The target is a thioesterase domain-containing protein.

Target sequence: MELLVNEPGNVHYTMTIRDEHLSSPGTCHGGVLAGLMDATLGAAALSLAFTAGELVSTVEFKINYLHPVRLHDHLLAHGVVEHSGKTLVVSSALITCPTRDNLVVARGLGTFNRYPATKRDFHELLFPPDTN

Starting minibinder sequence: IKVIFNKSLKGYSERDMHILALALHLQALGRSIFEIVDAVPLVEENGMTNDEIDALGREFGDFEVERQ

The two are predicted to dock like this:
Amino acid sequence: MELLVNEPGNVHYTMTIRDEHLSSPGTCHGGVLAGLMDATLGAAALSLAFTAGELVSTVEFKINYLHPVRLHDHLLAHGVVEHSGKTLVVSSALITCPTRDNLVVARGLGTFNRYPATKRDFHELLFPPDTN
Amino acid sequence: IKVIFNKSLKGYSERDMHILALALHLQALGRSIFEIVDAVPLVEENGMTNDEIDALGREFGDFEVERQ
């Protein structure tokens, strides 16, 4: 997977479908596409919020599955911020398949909370006694 | 993940790119909000170098940062 930050609030995610992504012979699992969508929408939101010293967390997102995705398909997810308010960021994304004439295989819209990046017990978080 | 920043991108220092890339990596992995929220400010306070930030990211899987 590669993530390109074009500018704050504008990102591209790329991935290639492999055997571990399949739910049935040759067909990509919908959960894989939902994971890519969440990552893309969130990265667009985070890249913008970060310029103000903030982080984001998912409130909700929607995905519409438009076409089956197959083994070896190359996916391009383009995420953009549509709205940025005091507490919320709204981002949208399209997942296309460049190797299939830029077929749009999914689309989505997400809402994210934005909040200040604040100091916590960083040492215990990164080096916990038990991470399970 | 490989995080690539557009070479003409403004508003991020070189260090900001490494910190943001770490935050994006953890978010994509579904790490808890507390892990992400605490990582960014404390990386600065602990004086971690860009190489140390990237090595920390590699503890959670494949991780690279580059400028286009």

All structures and outcomes here come from a model's predictions, and none has been confirmed by experiment.

## Variant 1

Problem: What do K2R, in the binder's first strand, and L24S, in its first helix, do together?

Solution: The variant ranks lower, so the starting design remains the parent sequence. R2 keeps its backbone hydrogen bonds and adds a salt bridge to target E2. However, small, polar serine gives up leucine's packing against target L3, A43 and L46, which is probably the costly change.

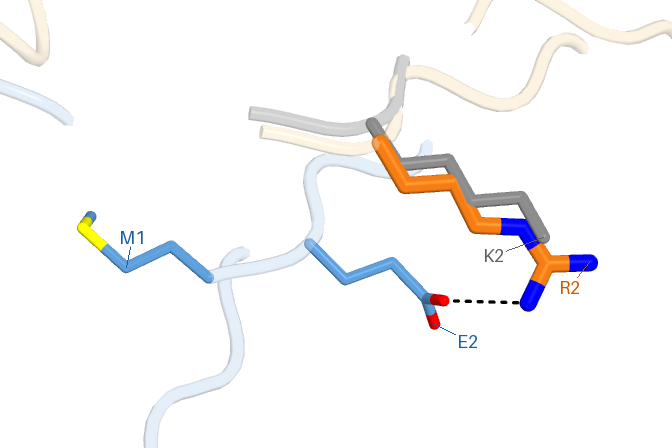
K2R is shown with the old side chain in gray, the new in orange, and target M1 and E2 in blue. Here and below, any dashes link polar atoms that lie close in one sampled model; the discussion ignores those that don't recur across predictions.

## Variant 2

Problem: Does lengthening an acidic side chain in the binder's second helix, D38E, matter?

Solution: The ranking hardly moves, and the swap is not kept. E38 still touches target L125 but loses contact with target F122 and the salt bridge to R120, suggesting that both are dispensable here.

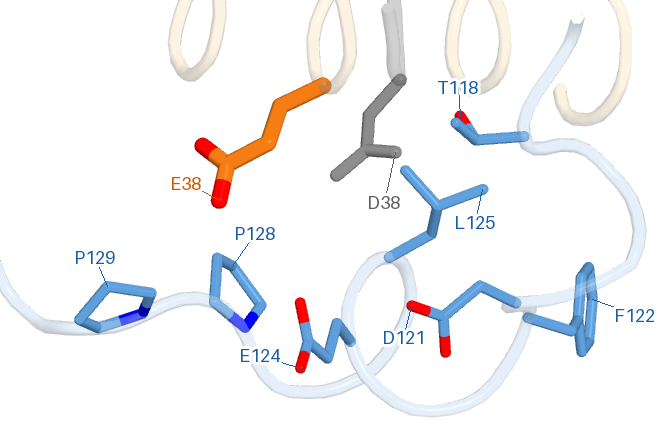
D38E is shown near target residues including F122, E124 and L125.

## Variant 3

Problem: How does N6T, in the loop after the binder's first strand, fare?

Solution: It ranks level with the parent sequence, which stays. Threonine preserves the backbone hydrogen bond to target V5 and adds a bond to the backbone of target N6, without evident benefit.

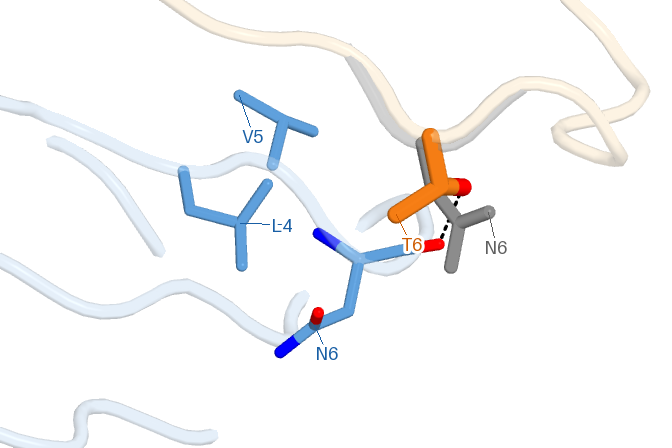
N6T is shown beside target L4, V5 and N6.

## Variant 4

Problem: What happens when E35L removes a charge from the binder's second helix?

Solution: Predicted binding is essentially unchanged, and E35 stays. Neither side chain makes a lasting contact with the target, which may explain the indifference.

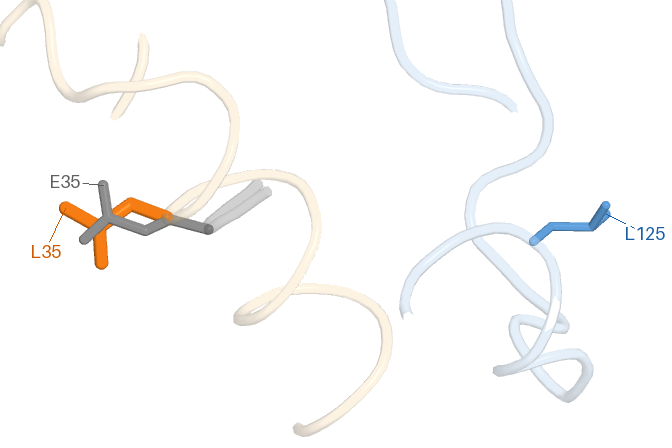
E35L is shown with target L125.

## Variant 5

Problem: What if D38E is paired with L42I, also in the binder's second helix?

Solution: The pair is about as likely to bind, by the model, and is set aside. Binder position 38 lets go of target R120, F122 and L125, and position 42 lets go of F122. These contacts appear to contribute little in this parent sequence.

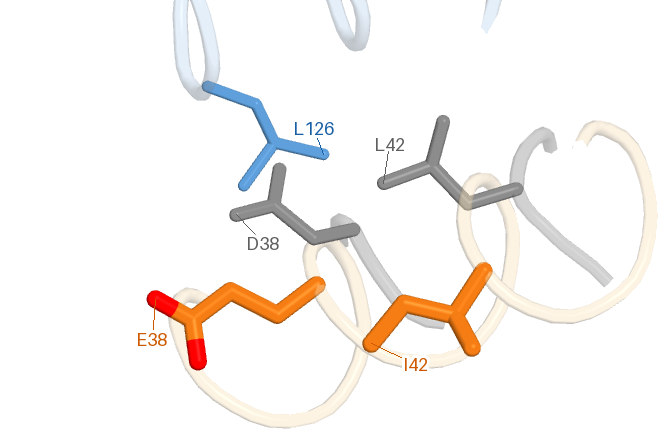
D38E and L42I are shown near target L126, with the old binder overlaid on the new pose.

## Variant 6

Problem: Does G47N, which gives a binder loop residue a side chain, alter the ranking?

Solution: Not appreciably, so glycine remains. Neither residue engages the target, and the new amide has no steady partner across the interface.

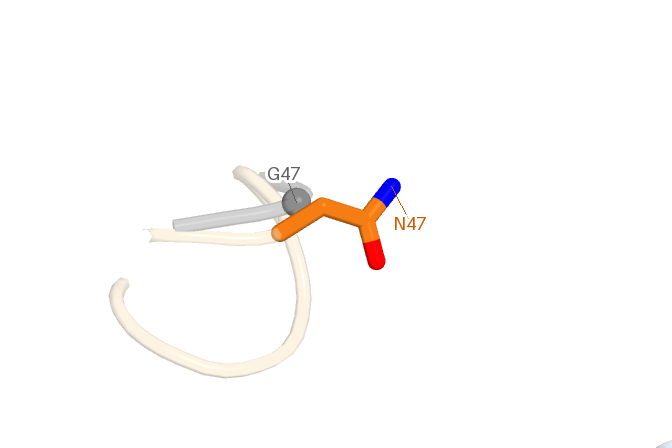
G47N is shown with no target residue close enough to draw.

## Variant 7

Problem: How do N6P, in the loop, and Q27F, in the first helix, affect the binder?

Solution: They give a better predicted binder, which becomes the parent sequence. Proline has no backbone NH, and the hydrogen bond to target V5 disappears. F27 lies against target G42, as glutamine does, and its ring may better cover the surface that glycine leaves open. Binder K2 also gains a salt bridge to target E2. Neither swap is tested alone, so the gain belongs to the pair.

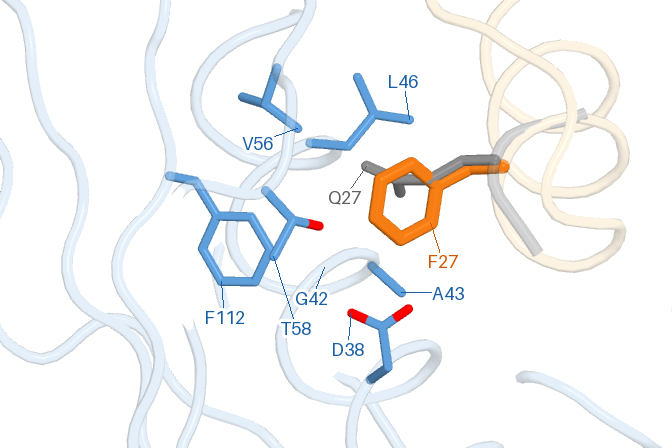
Q27F is shown among target residues including G42, V56 and F112.

## Variant 8

Problem: What comes of two hydrophobic swaps in the binder's first helix, L20F and L24M?

Solution: The variant ranks about the same and is not carried forward. F20 retains contact with target L46, S47 and F50 and also reaches V5, while M24 preserves the packing on target L3, A43 and L46. This patch seems to accept different large, nonpolar side chains.

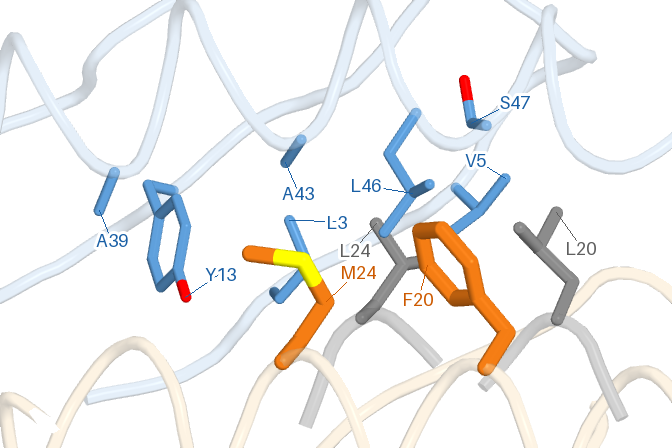
L20F and L24M are shown with target residues including L3, V5, A43 and L46.

## Variant 9

Problem: Where do I36M and L42Y, both in the binder's second helix, leave the design?

Solution: It is a comparable predicted binder, and the parent sequence stands. Methionine takes over isoleucine's contact with target L55, and tyrosine touches target L126 as well as F122. The added contact brings no clear advantage.

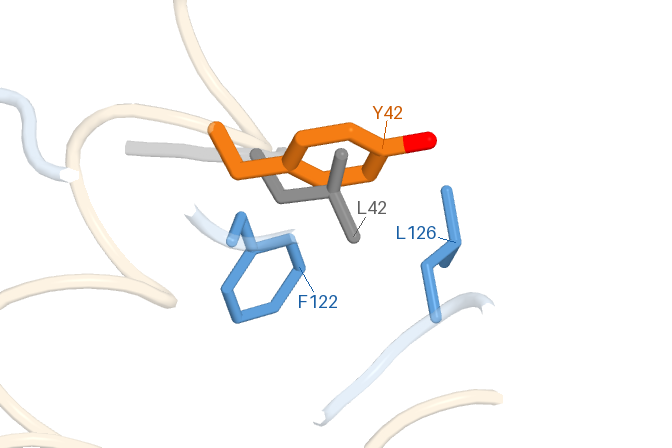
L42Y is shown beside target F122 and L126.

## Variant 10

Problem: What is the effect of I1M and R67I, in the binder's first and second strands?

Solution: The variant ranks higher, and both swaps enter the parent sequence. Binder M1 meets target L3 and Y13, just as isoleucine does, while position 67 has no stable contact before or after. Binder L9 picks up target V5, but other interactions are lost, so the contacts do not readily explain the gain.

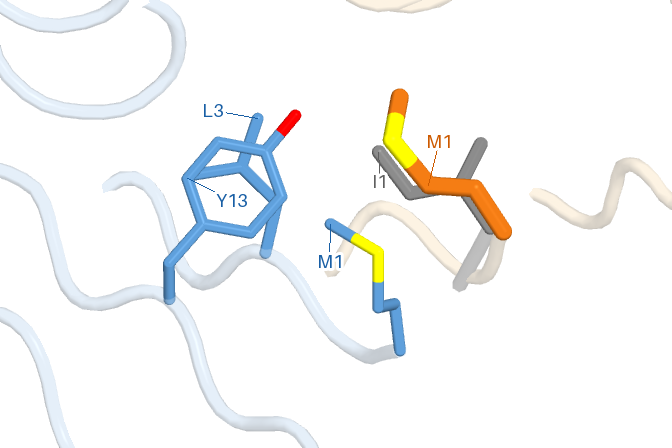
I1M is shown with target M1, L3 and Y13.

## Variant 11

Problem: How does the binder respond to I33P in its second helix?

Solution: Its rank holds steady, and I33 is retained. Proline keeps the contact with target Y115, adds a backbone hydrogen bond to it and touches target S57. Although proline often disrupts helices, its nonpolar ring appears to fit here.

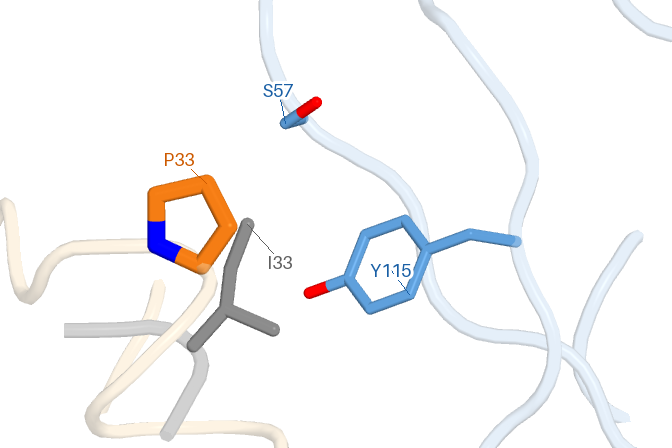
I33P is shown next to target S57 and Y115.

## Variant 12

Problem: What does L24A, in the binder's first helix, do on its own?

Solution: The design is less likely to bind, by the model, so leucine stays. Alanine loses target A43 and only grazes L3 and L46. Together with the serine and methionine variants, this suggests that position 24 needs enough nonpolar bulk to reach the patch.

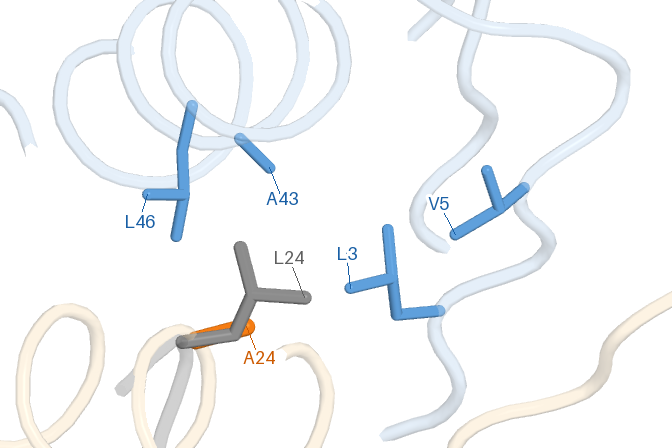
L24A is shown with target L3, V5, A43 and L46.

## Variant 13

Problem: How do I19Q, in the binder's first helix, and I33T, in its second, fare together?

Solution: This is a far poorer predicted binder, and both swaps are dropped. Q19 keeps target F50 but trades F122 for P128, T33 loses target Y115, and the binder shifts on the target. Placing polar groups against aromatic surfaces is a plausible cause, though the two effects cannot be separated.

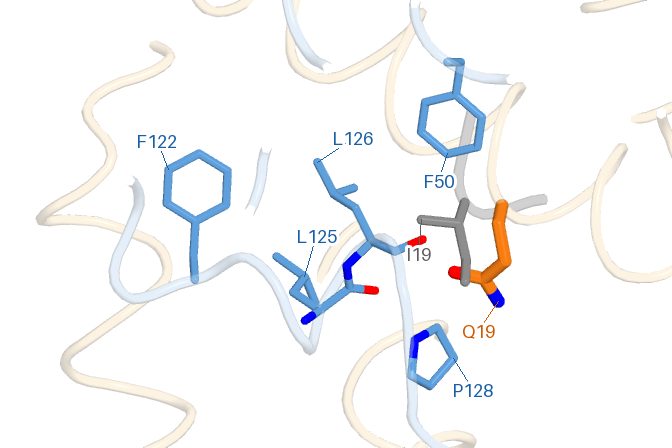
I19Q is shown among target residues including F50, F122 and P128.

## Variant 14

Problem: What follows from P41S in the binder's second helix?

Solution: The variant ranks far higher and becomes the parent sequence. Where proline has no consistent contact, serine hydrogen bonds to the backbone of target A117 and K119 and rests against K119. Binder D38 also gains a salt bridge to K119, and binder F34 meets target F122. The new bonds probably anchor this stretch of the target, and removing proline may also relax the helix.

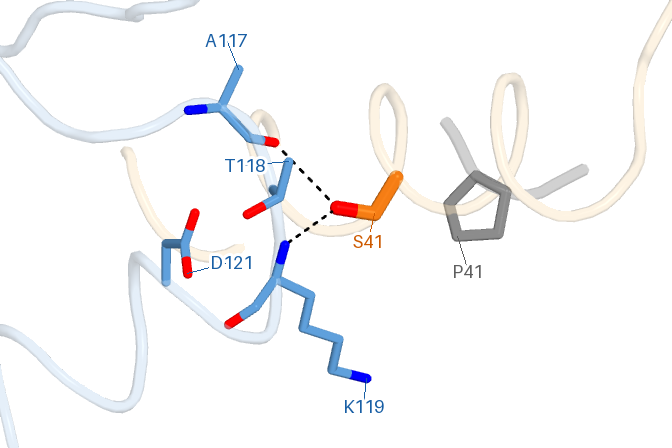
P41S is shown with target A117, T118, K119 and D121.

## Variant 15

Problem: Does a negative charge at the same position, S41D, change matters?

Solution: The two designs rank alike, so serine is kept. Aspartate loses the bond to target A117 but still bonds to the backbone of K119, suggesting that either short polar residue can serve.

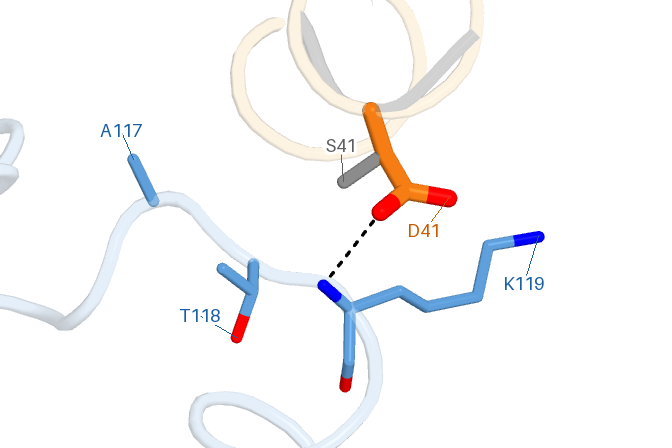
S41D is shown beside target A117, T118 and K119.

## Variant 16

Problem: What happens with M1E at the start of the binder's first strand?

Solution: Predicted binding stays much the same, and methionine remains. Glutamate still lies against target Y13 and adds a hydrogen bond to it, so this position seems to tolerate a charge.

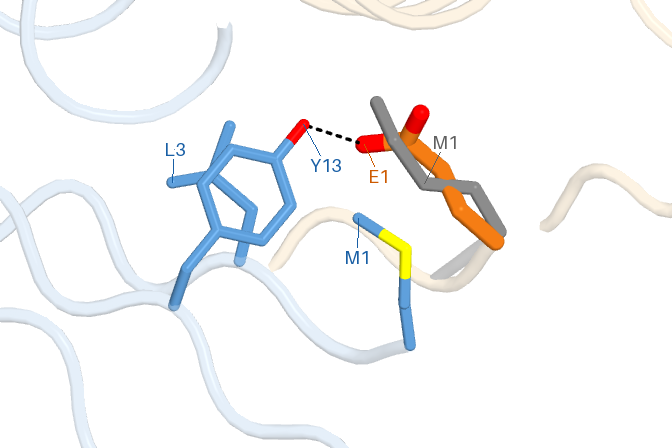
M1E is shown with target M1, L3 and Y13.

## The final design

Variant 14 is the best overall. It carries I1M, N6P, Q27F, P41S and R67I, ranks far higher than the start and has a confidently predicted interface.

Final sequence: MKVIFPKSLKGYSERDMHILALALHLFALGRSIFEIVDAVSLVEENGMTNDEIDALGREFGDFEVEIQ

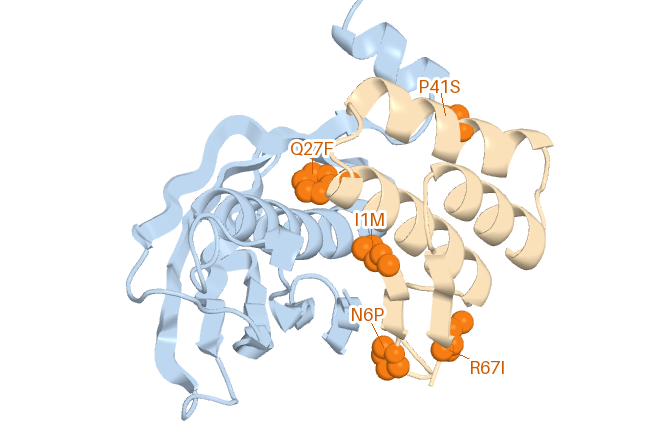
The final complex is shown with the target in pale blue, the binder in pale orange and the side chains that differ from the start as orange spheres.

## What this target wants

The favored designs pair the binder's first strand with the target's, through backbone hydrogen bonds from binder K2 and I4 to target M1, L3 and V5. Alongside it, binder I19, L20 and L24 cover the target helix bearing A43, L46 and F50. The predictions favor a large nonpolar residue at position 24. Phenylalanine at 27, over target G42, is supported only together with N6P, and I1M only together with R67I.

In the binder's second helix, the predictions favor a short hydrogen-bonding residue at 41, serine or aspartate, facing the target backbone around K119. Nonpolar binder residues I33, F34, I36, V37 and V40 cover the surface around target L55, Y115 and F122. The swaps tried at binder positions 35, 38, 42 and 47 make little difference. The predictions argue against a small residue at 24, proline at 41, and polar residues at 19 and 33 together.